Designing a minibinder against a Citrobacter fimbrial protein

The chemical problem at this site was to make one small helical protein suit two kinds of surface. The target, a fimbrial protein from Citrobacter, presented strands rich in acids, bases and amides, which need polar partners once water is displaced. Beside them lay loops offering methionines, tyrosines and exposed backbone. All the structures I discuss were computed, so every effect on binding should be taken as a prediction, not a measurement.

The target sequence was: MNKLIALLLSGLVWGNSACAADTLEYDFTGRVTETTCKVELYDMNGSSATSITGVFKRDAMPAIGDIVWTYAGGMYSNAFYFRVTCPSGNTMTEVTGKISTSQEVDAATMALKNMNDSTNQFGIVLKDTDQNKMIDFSTVENTQSFTQQGDTRVADFNFDVGIVRYGESVGYGYVASSIVFSATFQ

The starting binder was: GDDELRAAYRARLEATKKRSRELRKSADPEDRARAKRLGAQAKAISEFLQLPGDERDPEALEEKLRALQ

Co-folded model of the target and the binder:
Amino acid sequence: MNKLIALLLSGLVWGNSACAADTLEYDFTGRVTETTCKVELYDMNGSSATSITGVFKRDAMPAIGDIVWTYAGGMYSNAFYFRVTCPSGNTMTEVTGKISTSQEVDAATMALKNMNDSTNQFGIVLKDTDQNKMIDFSTVENTQSFTQQGDTRVADFNFDVGIVRYGESVGYGYVASSIVFSATFQ
Amino acid sequence: GDDELRAAYRARLEATKKRSRELRKSADPEDRARAKRLGAQAKAISEFLQLPGDERDPEALEEKLRALQ
């Protein structure tokens, strides 16, 4: 929540021509079923993070259902990945990643609804870029084989982040959401 | 025009992201280092695409991309 206040101030320096200031942030929780493995969030530069932040702008109000995939903000692009890292001695060959949430999802757009302000109906969508599938936060899974890197084995799960308008009510502010990434092993 | 320029750089952005993802999986450390440089290139292209049209300078972007090779 404190990071959302800072992102709002950063959004103000953009000098946007849009109808509303659009700043996003989401947090994640990594969950793995194998205690010797870990999951970490990375931006496309390979820098690890505990959240993804960004600002987008648009010249006009998007229609309900229109997704904006391009934005800037600090060190982030519209892409990120989760990396599952295990010791090289484990015997599991594959890992299945799944994104879920405890937040409300708009079924028509697959958007995480704005947990910061329910009257500002912009939400966050994710696309699994390994499979080119929109994340529905319930059924979409991605199974990856480990690759060897030194003394570890890794598997990456790649995503694009988008902003979508899911309702009629819009305003100034920021969009906030949270997700859980779960890894299970075979 | 500007629409065509943006479309070309969006396609390059997606190809760069894809190549970065592929090289990240390599056992070869040099390939993984190249993946990080491609990630930095992708970020630069994404930031360029968000600039207003009169602020988009393709020559400056290409110089930056060469520096990130």
């Amino acid at each position: 929540m404190n990071k959302l206040i800072a992102l709002l101030l950063s959004g103000l320096v953009w000098g946007n021509s849009a109808c509303a200031a659009d700043t996003l942030e989401y947090d994640f929780t990594g969950r793995v079923t194998e205690t010797t493995c870990k999951v970490e969030l990375y931006d496309m530069n390979g820098s690890s993070a505990t959240s993804i932040t960004g600002v987008f702008k648009r010249d006009a109000m998007p229609a309900i259902g229109d997704i904006v995939w391009t934005y800037a903000g600090g060190m982030y692009s519209n892409a990120f990945y989760f990396r599952v890292t295990c010791p090289s001695g484990n015997t599991m060959t594959e890992v299945t990643g799944k994104i879920s949430t405890s937040q409300e999802v708009d079924a028509a757009t697959m958007a995480l609804k704005n947990m910061n302000d329910s009257t500002n109906q912009f939400g966050i969508v994710l696309k699994d870029t390994d499979q080119n599938k929109m994340i529905d936060f319930s059924t979409v899974e991605n199974t990856q084989s480990f690759t060897q890197q030194g003394d570890t084995r890794v598997a990456d799960f790649n995503f694009d982040v988008g902003i979508v308008r899911y309702g009629e009510s819009v305003g100034y502010g920021y969009v906030a959401s949270s997700i859980v990434f779960s890894a299970t092993f075979q | 025009g500007d629409d065509e320029l943006r479309a070309a750089y969006r396609a390059r952005l997606e190809a760069t992201k894809k190549r970065s993802r592929e090289l990240r999986k390599s056992a070869d450390p040099e390939d993984r280092a190249r993946a990080k440089r491609l990630g930095a290139q992708a970020k630069a292209i994404s930031e360029f695409l968000q600039l207003p049209g009169d602020e988009r300078d393709p020559e400056a972007l290409e110089e930056k991309l060469r520096a990130l090779q």

On the binder's first helix, Lys17 formed a salt bridge with target Asp160, Arg21 rested against target Asn158, and Arg24 paired with target Asp156. On its second helix, Lys43 and Gln50 met the target's loops. Each variant was made from the running best and compared with it.

1. It was through Glu14Gln/Pro52Ile that the binder was first modified, and its predicted affinity fell sharply. Binder Glu14 had sat near the like charge of target Asp160, while Pro52, in a binder loop, had grazed target Lys57. An amide should ease that repulsion, whereas losing a proline can loosen a loop. The variant could not be placed reliably on the target, so there were no new contacts to explain the loss.

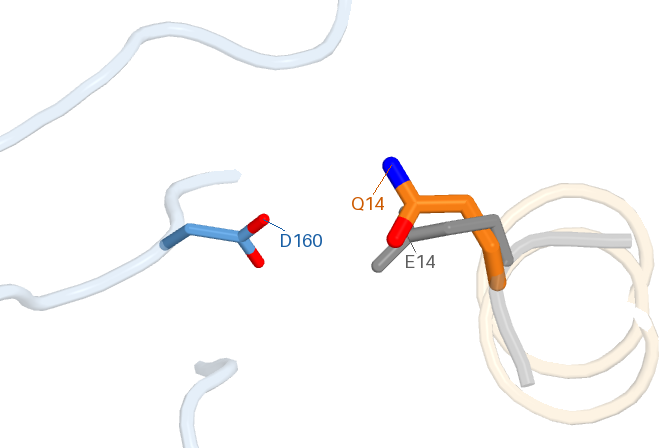
Glu14Gln is overlaid on the earlier pose near target Asp160, with the old side chain gray, the new one orange and the target blue. Dashes in these pictures mark polar contacts in a single prediction; the discussion ignores those that don't recur across predictions.

2. For Lys17His/Arg24Thr, the computed binding outlook was strongly negative. Besides its salt bridge, binder Lys17 had leaned on target Met44. Binder Arg24 had paired with target Asp156, lain against Tyr81, and hydrogen-bonded to Asn158 and, through its own backbone, to Gln149. No dependable binding mode remained, probably because shorter, largely neutral side chains could not replace the ion pairs.

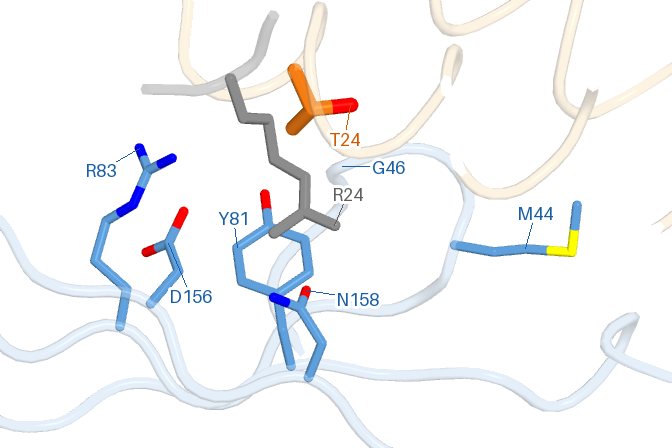
Arg24Thr is shown with target Tyr81, Arg83, Asp156 and Asn158.

3. Glu14Lys/Ala27Gly appeared to impair predicted binding severely. Reversing the binder's charge beside target Asp160 might have created an attraction, and binder Ala27 had only brushed target Gln148, yet the model found no convincing complex. Glycine may have made its loop too flexible, but the old contacts did not explain the result.

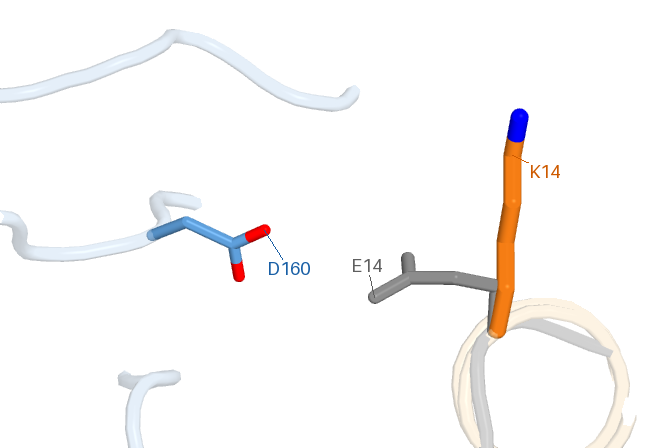
Glu14Lys is superimposed on the earlier pose beside target Asp160.

4. What was modeled next was Gly39Leu, and it appeared to weaken binding. On the binder's second helix, glycine had scarcely reached target Met44 and Asn45, and leucine packed against both. However, binder Lys17 came away from target Met44 and binder Lys43 from target Met75, while binder Arg24 pressed on target Asp156 and neared the positive Arg83. I inferred that the added bulk disturbed the surrounding fit.

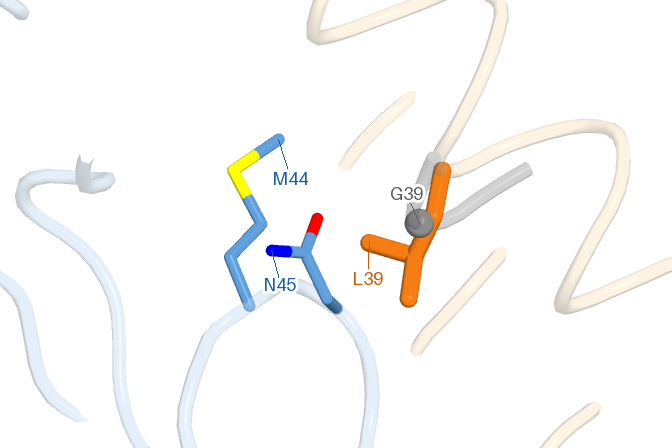
Gly39Leu is shown with target Met44 and Asn45.

5. The way I read the prediction, Gln50Asn was a gain for binding. Binder Gln50 had lain against target Thr70, Tyr71 and Ala72, hydrogen-bonding to the backbone of Tyr71 and Ala72. Asparagine kept that packing, added target Lys57, and moved its hydrogen bonds to the backbone of target Val55 and Lys57. An amide shorter by one methylene seemed to fit better here, even though binder Lys43 lost touch with target Met75. This variant became the running best.

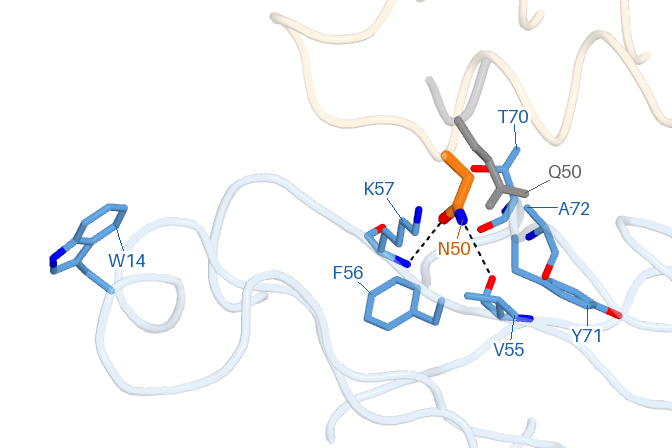
Gln50Asn is shown among target Val55, Lys57, Thr70, Tyr71 and Ala72.

6. In mutant Arg24His, predicted target binding was greatly diminished. The binder's arginine had engaged target Tyr81, Gln149, Asp156 and Asn158, and with histidine no credible pose emerged. Because this mutation came alone, it isolated the position. Arginine's reach and positive charge were apparently worth much more than any repulsion from target Arg83.

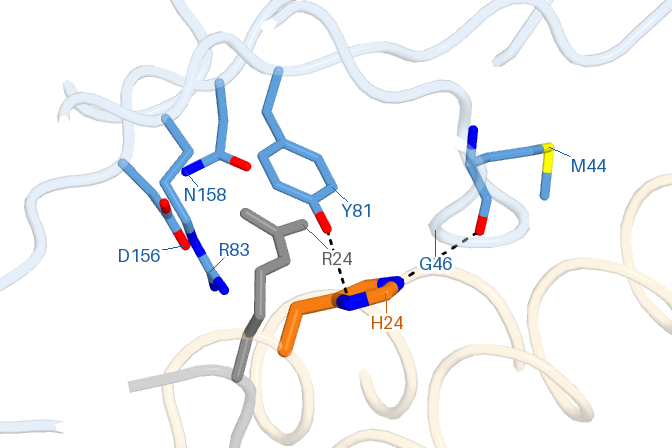
Arg24His is shown with target Tyr81, Arg83, Asp156 and Asn158.

7. Through Arg24Ser/Ala35Lys the binder was modified again, and its computed affinity dropped steeply. Binder Ala35, on the second helix, had made no lasting contact, and the variant's placement was too uncertain to say whether lysine found one. The likelier cause was the serine, too short and uncharged to replace arginine's salt bridge with target Asp156.

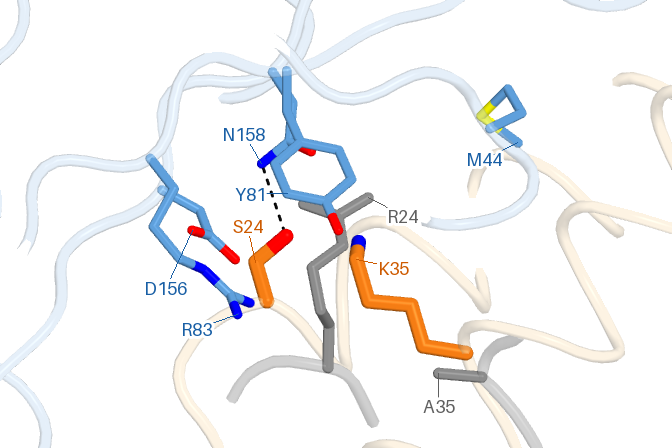
Arg24Ser/Ala35Lys is shown with target Met44, Tyr81, Arg83, Asp156 and Asn158.

8. For Arg32Leu/Ser46Leu, the modeled binding outlook was positive. Binder Leu32 rested on target Gln149, as the arginine had. Binder Ser46 had hydrogen-bonded to the backbone of target Tyr71 and touched Ser77, whereas leucine gave up that bond and nestled against target Met44, Tyr76 and Ser77. The pose shifted: binder Arg10 took over from Asn50 against target Thr70, and the backbone of binder Ser26 bonded to target Gln149. Burying nonpolar surface plausibly helped, though neither mutation was tested alone. Both joined Asn50 in the running best.

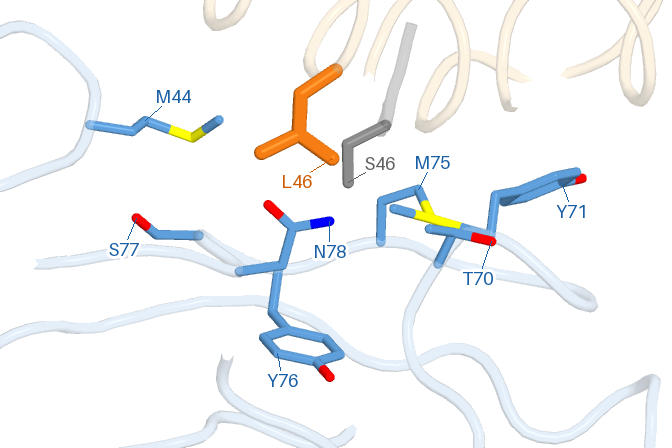
Ser46Leu is shown with target Met44, Tyr71, Tyr76 and Ser77.

9. Lys25Glu/Leu46Ile appeared to damage predicted binding badly. Binder Lys25 had lightly touched target Asp130 and Thr147, and binder Leu46 had occupied the patch around target Met44. The variant had no trustworthy pose. Glutamate may have been repelled by Asp130, or isoleucine, which branches closer to the backbone, may have fitted that patch poorly.

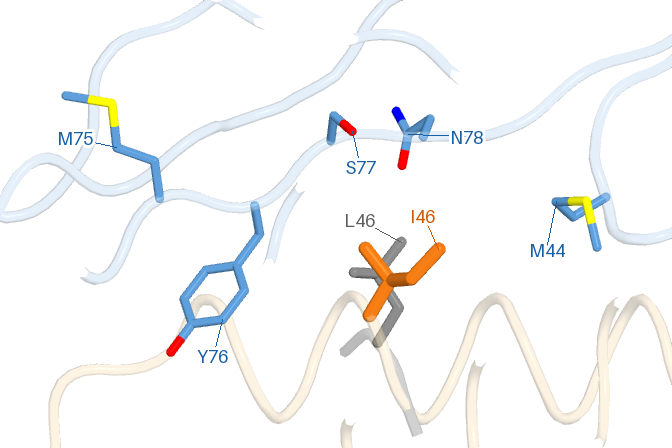
Leu46Ile is shown with target Met44, Tyr76, Ser77 and Asn78.

10. What was modeled here was Arg21His/Leu49Glu, and it appeared to impair binding greatly. Binder His21 kept arginine's contact with target Asn158, and Glu49 skimmed target Tyr71, where leucine had had no regular partner. Binder Lys43 gained target Asn45, while binder Arg10 left target Thr70. These modest changes did not account for so large a loss. Perhaps Leu49 had supported the binder's own fold.

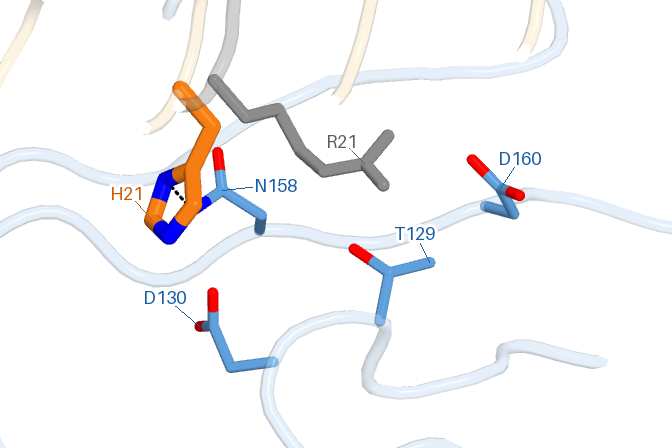
Arg21His is shown with target Thr129, Asp130, Asn158 and Asp160.

11. As I saw it, Glu14Val was a loss for predicted binding. Valine removed the like charge beside target Asp160 but made no persistent contact of its own. Again binder Lys43 gained target Asn45 and binder Arg10 left target Thr70. Valine is a poor helix former, but glutamine and lysine had also appeared here in losing variants, albeit alongside other mutations. Glu14 may therefore have served a purpose that its target contacts did not reveal.

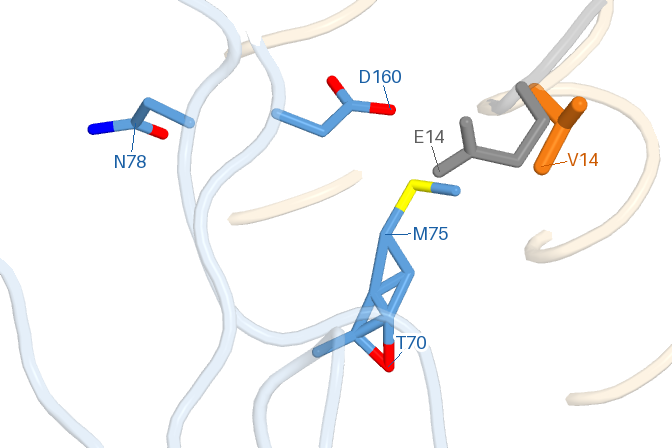
Glu14Val is shown with target Thr70, Met75, Asn78 and Asp160.

12. In mutant Arg21Ile/Lys43Pro, computed target binding was roughly preserved. Binder Ile21 still lay against target Asn158, binder Pro43 still met target Met44, and binder Asn50 gained a hydrogen bond to the backbone of target Thr70. This suggested that neither mutated position strictly needed a positive charge. With no clear advantage, the pair was not carried forward.

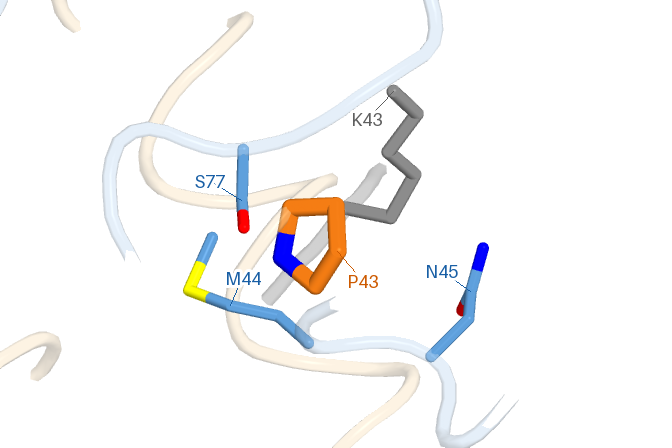
Lys43Pro is shown with target Met44, Asn45 and Ser77.

13. It was through Arg21Leu/Arg24Glu that the binder was next altered, and its expected affinity plunged. Both arginines had contacted target Asn158, and without them the model could not settle on a complex. Since a hydrophobic residue had just been tolerated at binder position 21, suspicion fell on Glu24, which put a negative charge where target Asp156 had had a positive partner.

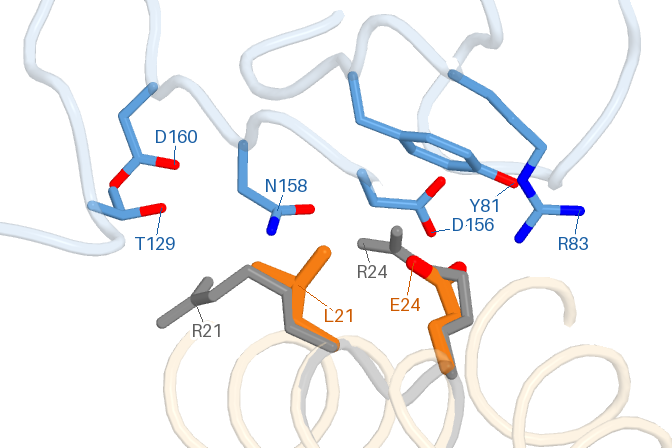
Arg21Leu/Arg24Glu is overlaid on the earlier pose with target Tyr81, Arg83, Thr129, Asp156 and Asn158.

14. For Ala27Arg/Ala40Pro, the predicted binding outlook was positive. In the binder's loop, Arg27 only grazed target Thr147 and Gln148, as alanine had. On the second helix, Pro40 kept a faint contact with target Asn45 and brushed Met44, while binder Arg10 left target Thr70. The contacts did not explain the gain. Proline may have adjusted the helix, but neither mutation could be credited separately. Both entered the running best.

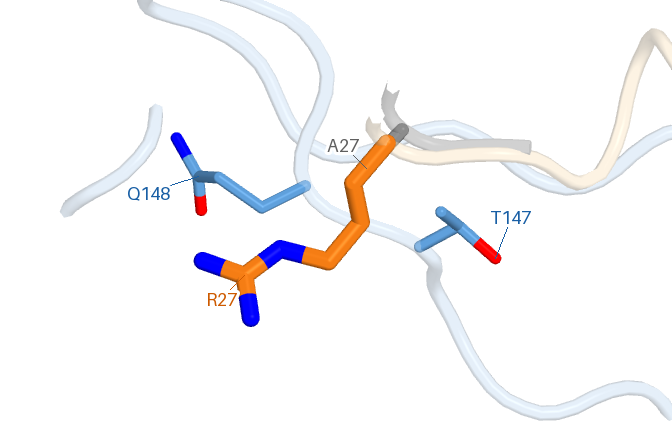
Ala27Arg is shown with target Thr147 and Gln148.

15. Arg24His/Arg27Ala appeared to weaken modeled binding drastically. Binder Arg27 had made only glancing contacts, whereas Arg24 had held the polar network around target Asp156, and no reliable pose survived. Earlier designs had docked with Ala27, and Arg24His alone had been very damaging, so histidine was the probable cause.

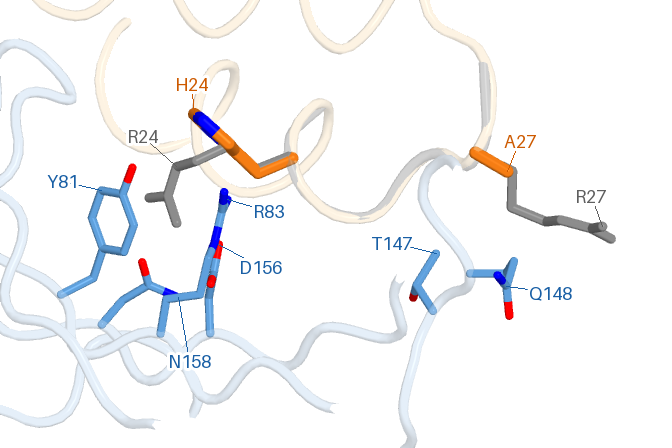
Arg24His/Arg27Ala is laid over the earlier pose with target Tyr81, Thr147, Gln148, Asp156 and Asn158.

The best design overall was variant 14, carrying Ala27Arg/Arg32Leu/Ala40Pro/Ser46Leu/Gln50Asn. It was predicted to bind far better than the starting binder, with a confidently modeled interface.

Its sequence was: GDDELRAAYRARLEATKKRSRELRKSRDPEDLARAKRLGPQAKAILEFLNLPGDERDPEALEEKLRALQ

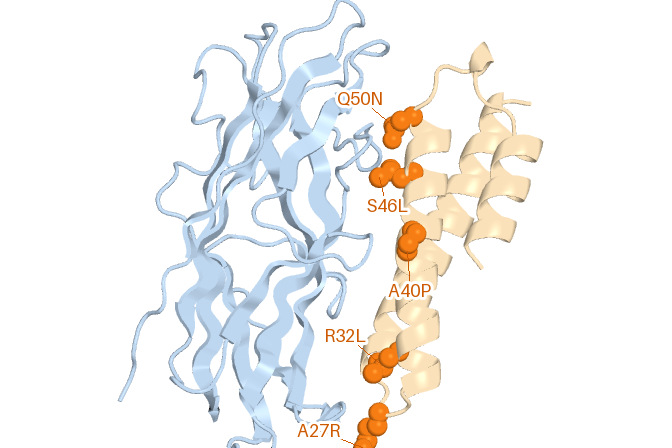
The final complex is shown with the target pale blue, the binder pale orange and the side chains that differ from the start as orange spheres.

What, then, did this target want? Above all, the predictions favored arginine at binder position 24, long and positive enough to engage target Tyr81, Asp156 and Asn158 together. Binder Lys17 supplied a further salt bridge to target Asp160, though its contribution was never isolated, and the binder's backbone at positions 24 to 26 bonded to target Thr147 and Gln149.

Against the target's loops, the predictions favored a short amide at binder position 50, which ended up beside target Thr70, Tyr71 and Ala72. They also favored leucine at 46, against target Met44, together with leucine at 32, and Arg27 together with Pro40. Binder positions 21 and 43 tolerated an uncharged pair that kept their packing.

The predictions argued against replacing binder Arg24, adding leucine's bulk at Gly39, or removing Glu14 merely because it sat near another acid. Less certainly, since these mutations came in pairs, they also disfavored glutamate at binder positions 25 and 49, histidine at 21 and isoleucine at 46.